# Reviewing a minibinder against a spider glutathione-S-transferase

The binder covers a surface of helices and loops on a glutathione-S-transferase from Entelegynae, where aromatic and aliphatic side chains lie among charged and polar ones. It is a minibinder of 67 residues and meets this surface with three helices.

Target sequence: MPIDLYSLPASGPCRAVIMTAQHLKVKLNVKNMDLFGGDQMKPEFLRMNPQHCVPTIDDDGFYLWESRAVQTYLVNKYAPDSSLYPKDPQARAVVDRMLYFDIGTLFATQGEWLRPQLFYGKPSDPVREEAFEKALELLEEFLSKTLYVAGENITVADFSVFSTLTFAETVADFNFKSFPKTNAWLQKLKTEVPNYKEIHEGPLLQFKELLKSRSKK

Starting binder sequence: GESAADRSYRHMSKSLKRIHKIVNEKDGKYSPEEKLAAAREGNEHWRAITGAPDTAQQQRDVEKAAR

Here is the predicted structure of the unmutated complex.
């Protein structure tokens, strides 16, 4: 009965799915994977997800990955009237636009900035950090017009963007002071989302600590 | 015994330590091919954790890291 979620605790996309399920009161059986040991390459996992990545869900034999698609699927199936993913076509289009903005602009530029540092041990590239900051300028403009990223109510897009930005904040010590609307929104969501410390801060601090220890172990 | 999460963190520490050592080594101990393979492994870890697509920029980053 519970949906299986194949996951890694610090993964932003995984945390966005967990946050969505908790808000909807949808029970997840979280199956943390040994991705660094290659569990995602085992035949049984590849049959579920040939892109061999997390998050991946198994909902009674329905396999799905791409966290933002998983988020909307959970609303559509388990709480179709929820304002997390409104049915009104124009409101829904704005939520979708913000999900695509997250994956294509915020998450993408964050990844280009942080991936070499975190996974190859290279120094931070200020040109790439600037590209991430320019993406944040766009987010800042959006949040100057609405209380949440896609309007006046919290949606799955807020969870996706929140998970993207908390990774930068905690793991990379990124400071949002130059983006006051974004910073205010970020701090507000930390108090509004359930289990912020358990779902986000704890796993992120653990991941940060493991990254710091790689040269000493 | 060991939980999947604990095993994953142990493997992460070992993998990233090895990748960092190989990619950034400057005394000729590792071949260009070995450095490229290590950088590719790091990129695959990022992709697996994030679901990120494999892009030309990621490939250029991998090749640059191996130099």
């Amino acid at each position: 009965m519970p949906i299986d979620l194949y996951s890694l605790p610090a993964s932003g996309p995984c945390r966005a799915v967990i946050m969505t399920a908790q808000h909807l009161k949808v029970k997840l059986n979280v199956k943390n994977m040994d991705l660094f040991g290659g569990d995602q390459m085992k035949p049984e996992f590849l049959r579920m997800n040939p892109q061999h990545c997390v998050p991946t869900i198994d909902d009674d034999g329905f396999y799905l990955w791409e966290s933002r698609a998983v988020q909307t699927y959970l609303v559509n199936k388990y709480a179709p009237d929820s304002s997390l993913y409104p049915k009104d076509p124009q409101a829904r289009a704005v939520v979708d636009r913000m999900l695509y903005f997250d994956i294509g602009t915020l998450f993408a530029t964050q990844g280009e900035w942080l991936r070499p540092q975190l996974f190859y041990g290279k120094p931070s590239d200020p040109v790439r950090e600037e590209a991430f900051e320019k993406a944040l300028e766009l987010l800042e403009e959006f949040l100057s017009k609405t209380l949440y990223v896609a309007g006046e109510n919290i949606t799955v897009a807020d969870f996706s963007v929140f998970s993207t930005l908390t990774f930068a904040e905690t793991v990379a010590d990124f400071n949002f002071k130059s983006f006051p609307k974004t910073n205010a929104w970020l701090q507000k969501l930390k108090t509004e989302v359930p289990n912020y410390k358990e779902i986000h801060e704890g796993p992120l601090l653990q991941f940060k600590e493991l990254l710091k220890s790689r040269s000493k172990k | 015994g060991e939980s999947a999460a604990d095993r994953s963190y142990r493997h992460m520490s070992k993998s990233l330590k090895r990748i960092h050592k190989i990619v950034n080594e400057k005394d000729g101990k590792y071949s260009p091919e070995e450095k490229l393979a290590a950088a590719r492994e790091g990129n695959e870890h990022w992709r697996a954790i994030t679901g990120a697509p494999d892009t030309a920029q990621q490939q250029r980053d991998v090749e640059k890291a191996a130099r």

All structures and binding outcomes here are computed predictions, and none is a measurement. Each design is made from the current lead, the best design up to that point, and compared with it.

## Gln57 to Phe

Changing Gln57 to Phe in binder helix 3 leaves the modelled interaction about as strong as before. Both side chains rest against target Glu112, so the ring finds no new partner. The starting design remains the current lead.

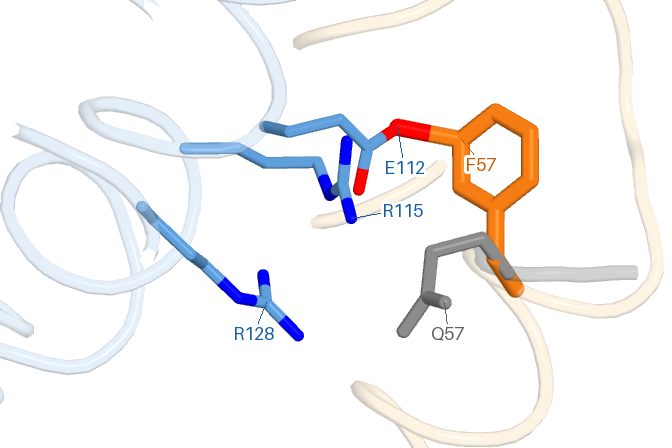
Gln57 to Phe, with the old side chain in gray, the new one in orange, and target Glu112, Arg115 and Arg128 in blue. Throughout, dashed lines are the polar contacts of just the one model drawn; the text counts only contacts that most of the models share.

## Asp61 to Lys

The substitution Asp61 to Lys, also in helix 3, is disfavored by the calculation and is dropped. Aspartate forms salt bridges with target Arg115 and Arg128, whereas lysine pairs with target Glu112. That pairing probably cannot make up for losing the arginines and placing a positive charge near them.

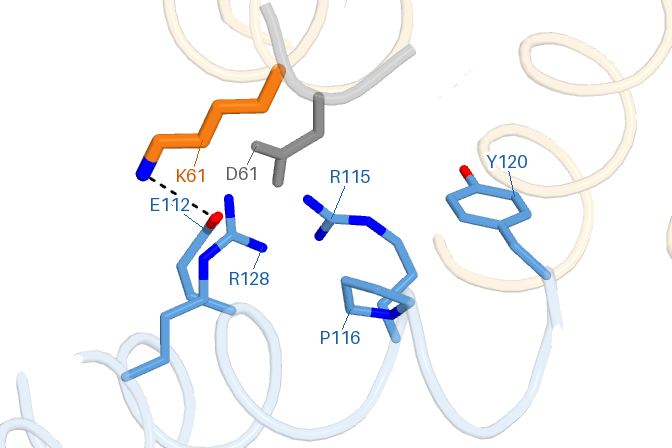
Asp61 to Lys among target Glu112, Arg115 and Arg128.

## Val23 to Leu

With Val23 to Leu in helix 1, the modelled interaction gets stronger. Valine only grazes target Tyr120 and Lys122, while leucine lies against the tyrosine and hydrogen bonds to the lysine through its backbone. The longer hydrophobic side chain seems to reach the ring better, although binder Ser8 and Asn43 lose hydrogen bonds. This design becomes the current lead.

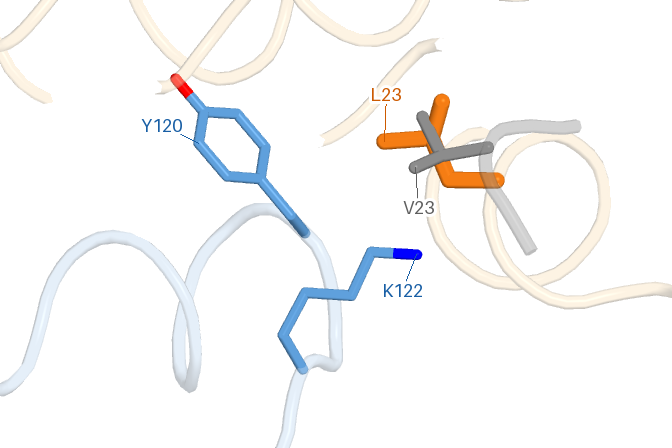
Val23 to Leu beside target Tyr120 and Lys122.

## Leu23 to Ala and Ala65 to Thr

Combining Leu23 to Ala in helix 1 with Ala65 to Thr in helix 3 gives a design that scores far below the current lead. Ala23 keeps the backbone hydrogen bond to target Lys122, but neither position now sits closely against target Tyr120. Looser packing around that ring is a plausible cause, though the effects of the two substitutions cannot be separated. Neither is kept.

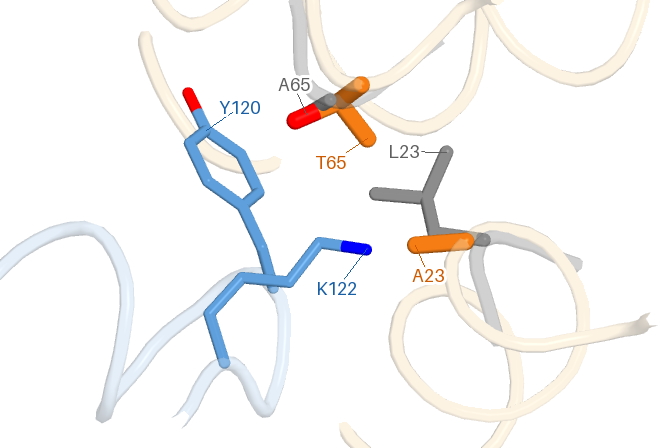
Leu23 to Ala and Ala65 to Thr near target Tyr120 and Lys122.

## Gly42 to Trp

Gly42 to Trp in helix 2 makes the design far less likely to bind, by the model. Glycine hardly reaches the target, while tryptophan contacts target Phe36, Phe119 and Tyr120 and hydrogen bonds to the Phe119 backbone. However, binder Leu23 and Asn24 lose their hydrogen bonds to the target, suggesting that the bulky ring displaces this part of helix 1. Glycine stays.

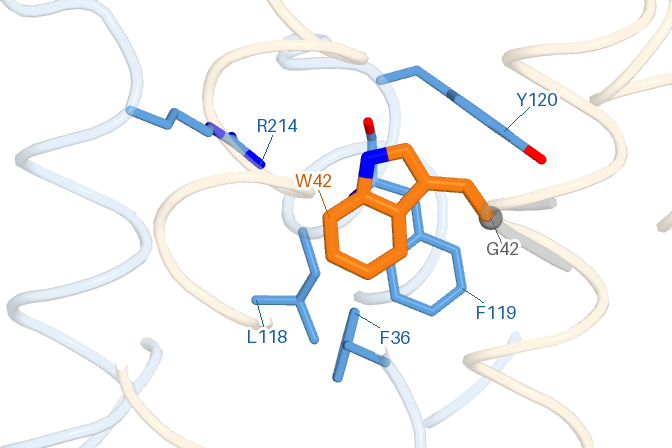
Gly42 to Trp with target Phe36, Phe119 and Tyr120.

## Tyr9 to Phe

The design carrying Tyr9 to Phe in helix 1 scores about level with the current lead and is not adopted. Either ring lies against target Gln206 and Leu210, so the hydroxyl appears to add little in this setting.

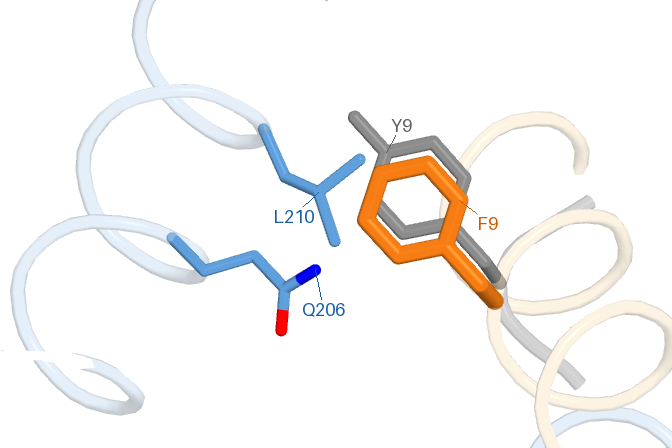
Tyr9 to Phe next to target Gln206 and Leu210.

## Asp61 to Glu

The modelled interaction gets weaker with Asp61 to Glu. Glutamate retains the salt bridge to target Arg128 but loses the one to target Arg115, which also parts from binder Gln58. Since the charge is unchanged, the shorter aspartate probably places its carboxylate better for reaching both arginines. Asp61 is retained.

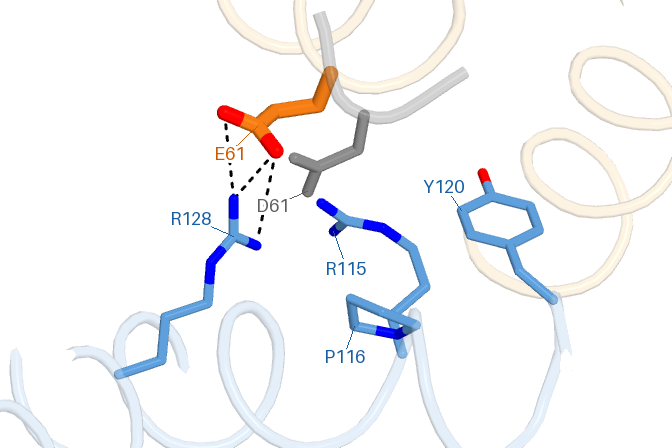
Asp61 to Glu near target Arg115 and Arg128.

## Leu16 to Gln

The calculation disfavors Leu16 to Gln in helix 1. Leucine touches target Phe36 and Leu211; glutamine instead meets target Phe119 and hydrogen bonds to target Arg214. The polar contact seems a poor exchange for hydrophobic packing, especially as binder Ile49 also loses touch with Phe36. Leucine stays.

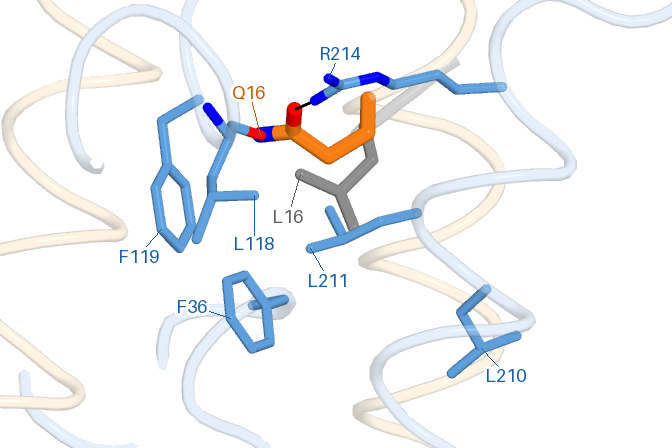
Leu16 to Gln among target Phe36, Phe119, Leu211 and Arg214.

## Asn43 to Asp

Asn43 to Asp in helix 2 scores above the current lead. Asparagine only brushes target Arg115 and Tyr120, whereas aspartate settles against both, forming a salt bridge with the first and a hydrogen bond with the second. The side chains are similar in size, which points to charge as the useful difference. Binder Tyr9 and His20 also gain hydrogen bonds. Asp43 is carried forward with Leu23.

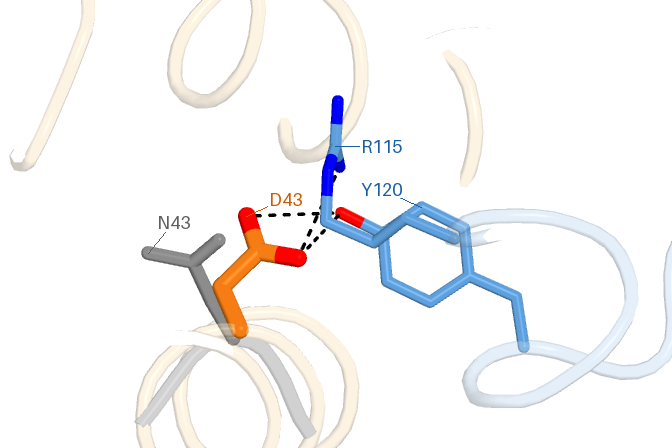
Asn43 to Asp beside target Arg115 and Tyr120.

## Gly42 to Leu

With Gly42 to Leu, the modelled interaction gets much weaker, and the substitution is discarded. Leucine adds packing against target Phe119 and Tyr120, but Tyr9, His11 and Met12 in binder helix 1 all lose contacts. As with tryptophan, bulk here seems to disturb how the neighboring helix sits.

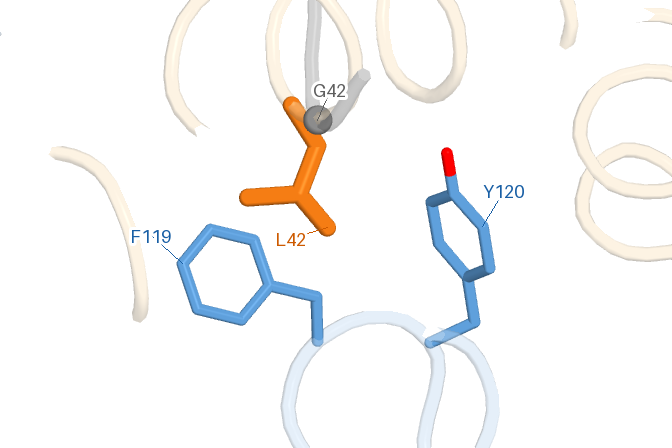
Gly42 to Leu with target Phe119 and Tyr120.

## His45 to Lys and Ala48 to Gln

Together, His45 to Lys and Ala48 to Gln in helix 2 make binding less likely, by the model. Lysine keeps histidine's contacts with target Phe36 and Phe119 and adds Leu35, while glutamine adds hydrogen bonds to target Gln40 and His52. Elsewhere, binder Tyr9 and Asp43 lose hydrogen bonds. Those losses, or a charge among hydrophobic residues, may outweigh the gains, but neither substitution is tested alone. Both are dropped.

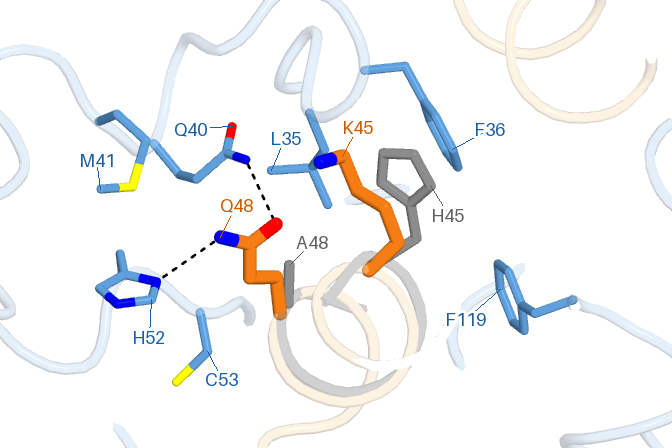
His45 to Lys and Ala48 to Gln near target Leu35, Phe36, Gln40, His52 and Phe119.

## Ser13 to Arg and Ile19 to Tyr

The pair Ser13 to Arg and Ile19 to Tyr, both in helix 1, is favored by the calculation. Arginine lies against target Leu210, which serine scarcely reaches. Tyrosine, like isoleucine before it, only skims the target's aromatic residues. These modest changes do not clearly explain the gain or show which substitution supplies it. Both join the current lead.

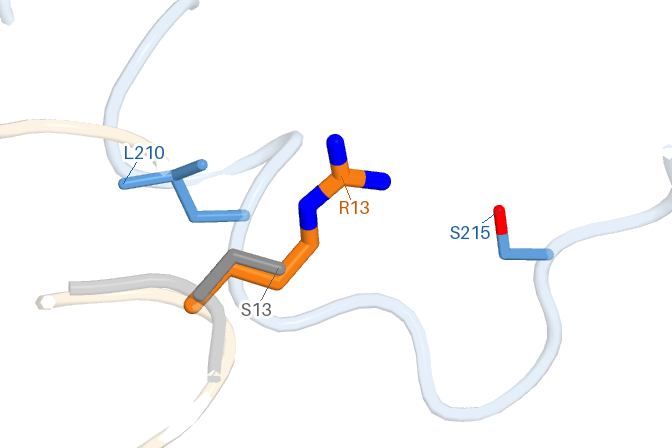
Ser13 to Arg next to target Leu210 and Ser215.

## Asp43 to Tyr

Asp43 to Tyr scores below the current lead and is set aside. Tyrosine still touches target Arg115 but gives up the salt bridge, along with the packing and hydrogen bond to target Tyr120. This supports the inference that a small acidic side chain suits the position.

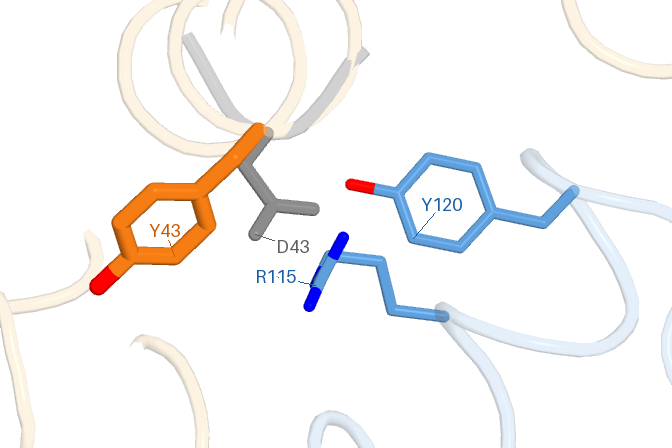
Asp43 to Tyr beside target Arg115 and Tyr120.

## Trp46 to Tyr

The calculation shows no clear preference for or against Trp46 to Tyr in helix 2. Both residues cover target Gly111, Arg115 and Phe119, so the smaller aromatic ring appears sufficient. The current lead keeps tryptophan.

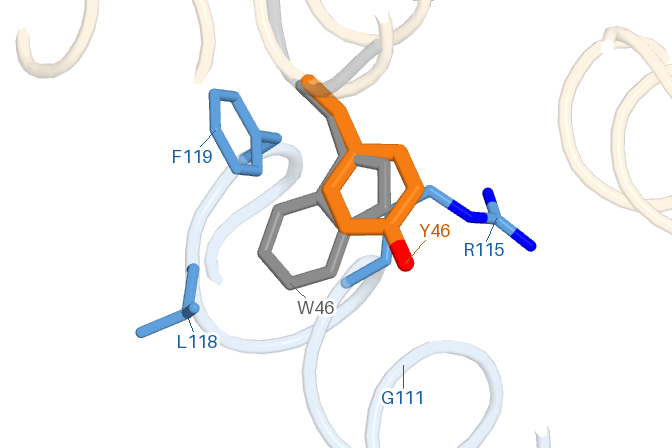
Trp46 to Tyr with target Gly111, Arg115 and Phe119.

## Leu23 to Trp

Leu23 to Trp is strongly disfavored by the calculation. Tryptophan preserves leucine's contacts and adds packing against target Lys122. Yet binder His20 trades target Leu118 and Tyr120 for Arg214 and Ser215, and binder Met12 leaves target Phe207. The large ring probably shifts helix 1, and leucine is retained.

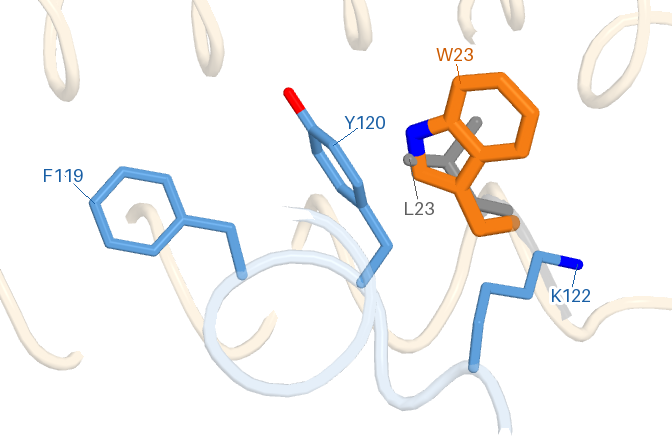
Leu23 to Trp near target Phe119, Tyr120 and Lys122.

## Ile49 to Ala

After Ile49 to Ala in helix 2, the design is about as likely to bind as before, by the model. Alanine keeps the backbone hydrogen bond to target Ser11 but loses isoleucine's packing against target Leu8, Ser11, Leu35, Phe36 and Phe119. The contacts do not explain why this costs so little. Isoleucine stays.

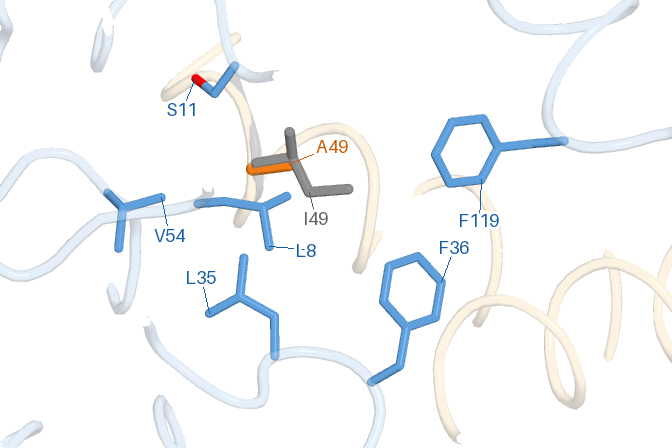
Ile49 to Ala among target Leu8, Ser11, Leu35, Phe36 and Phe119.

## What the predictions favor on this target

The best design overall combines Ser13 to Arg, Ile19 to Tyr, Val23 to Leu and Asn43 to Asp. It scores far above the starting binder, and its interface is predicted with confidence.

Final binder sequence: GESAADRSYRHMRKSLKRYHKILNEKDGKYSPEEKLAAAREGDEHWRAITGAPDTAQQQRDVEKAAR

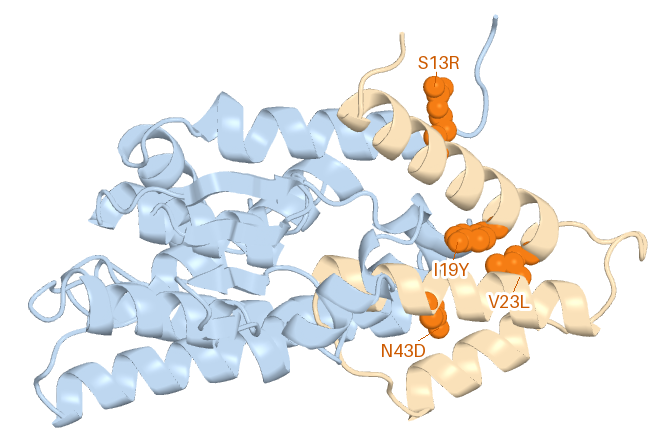
The whole final complex, with the target in pale blue, the binder in pale orange and the side chains that differ from the start as orange spheres.

The predictions favor a binder that fits closely around target Tyr120 and offers short acidic side chains to the nearby arginines. Binder Asp43 pairs with target Arg115, and binder Asp61 with both Arg115 and Arg128. At binder position 23, leucine is preferred to the shorter valine and the bulkier tryptophan. Hydrophobic Leu16 is preferred to glutamine for facing target Phe36, Phe119 and Leu211. Binder Arg13 and Tyr19 are supported only as a pair.

Other interface positions allow some freedom: binder Phe9, Tyr46, Ala49 and Phe57 each make little predicted difference when introduced separately.

The calculation argues against lengthening or reversing the charge of Asp61, removing the acid at position 43, and pairing Ala23 with Thr65 or Lys45 with Gln48. It also strongly favors glycine over bulky residues at binder position 42, where extra local contacts come with losses along helix 1.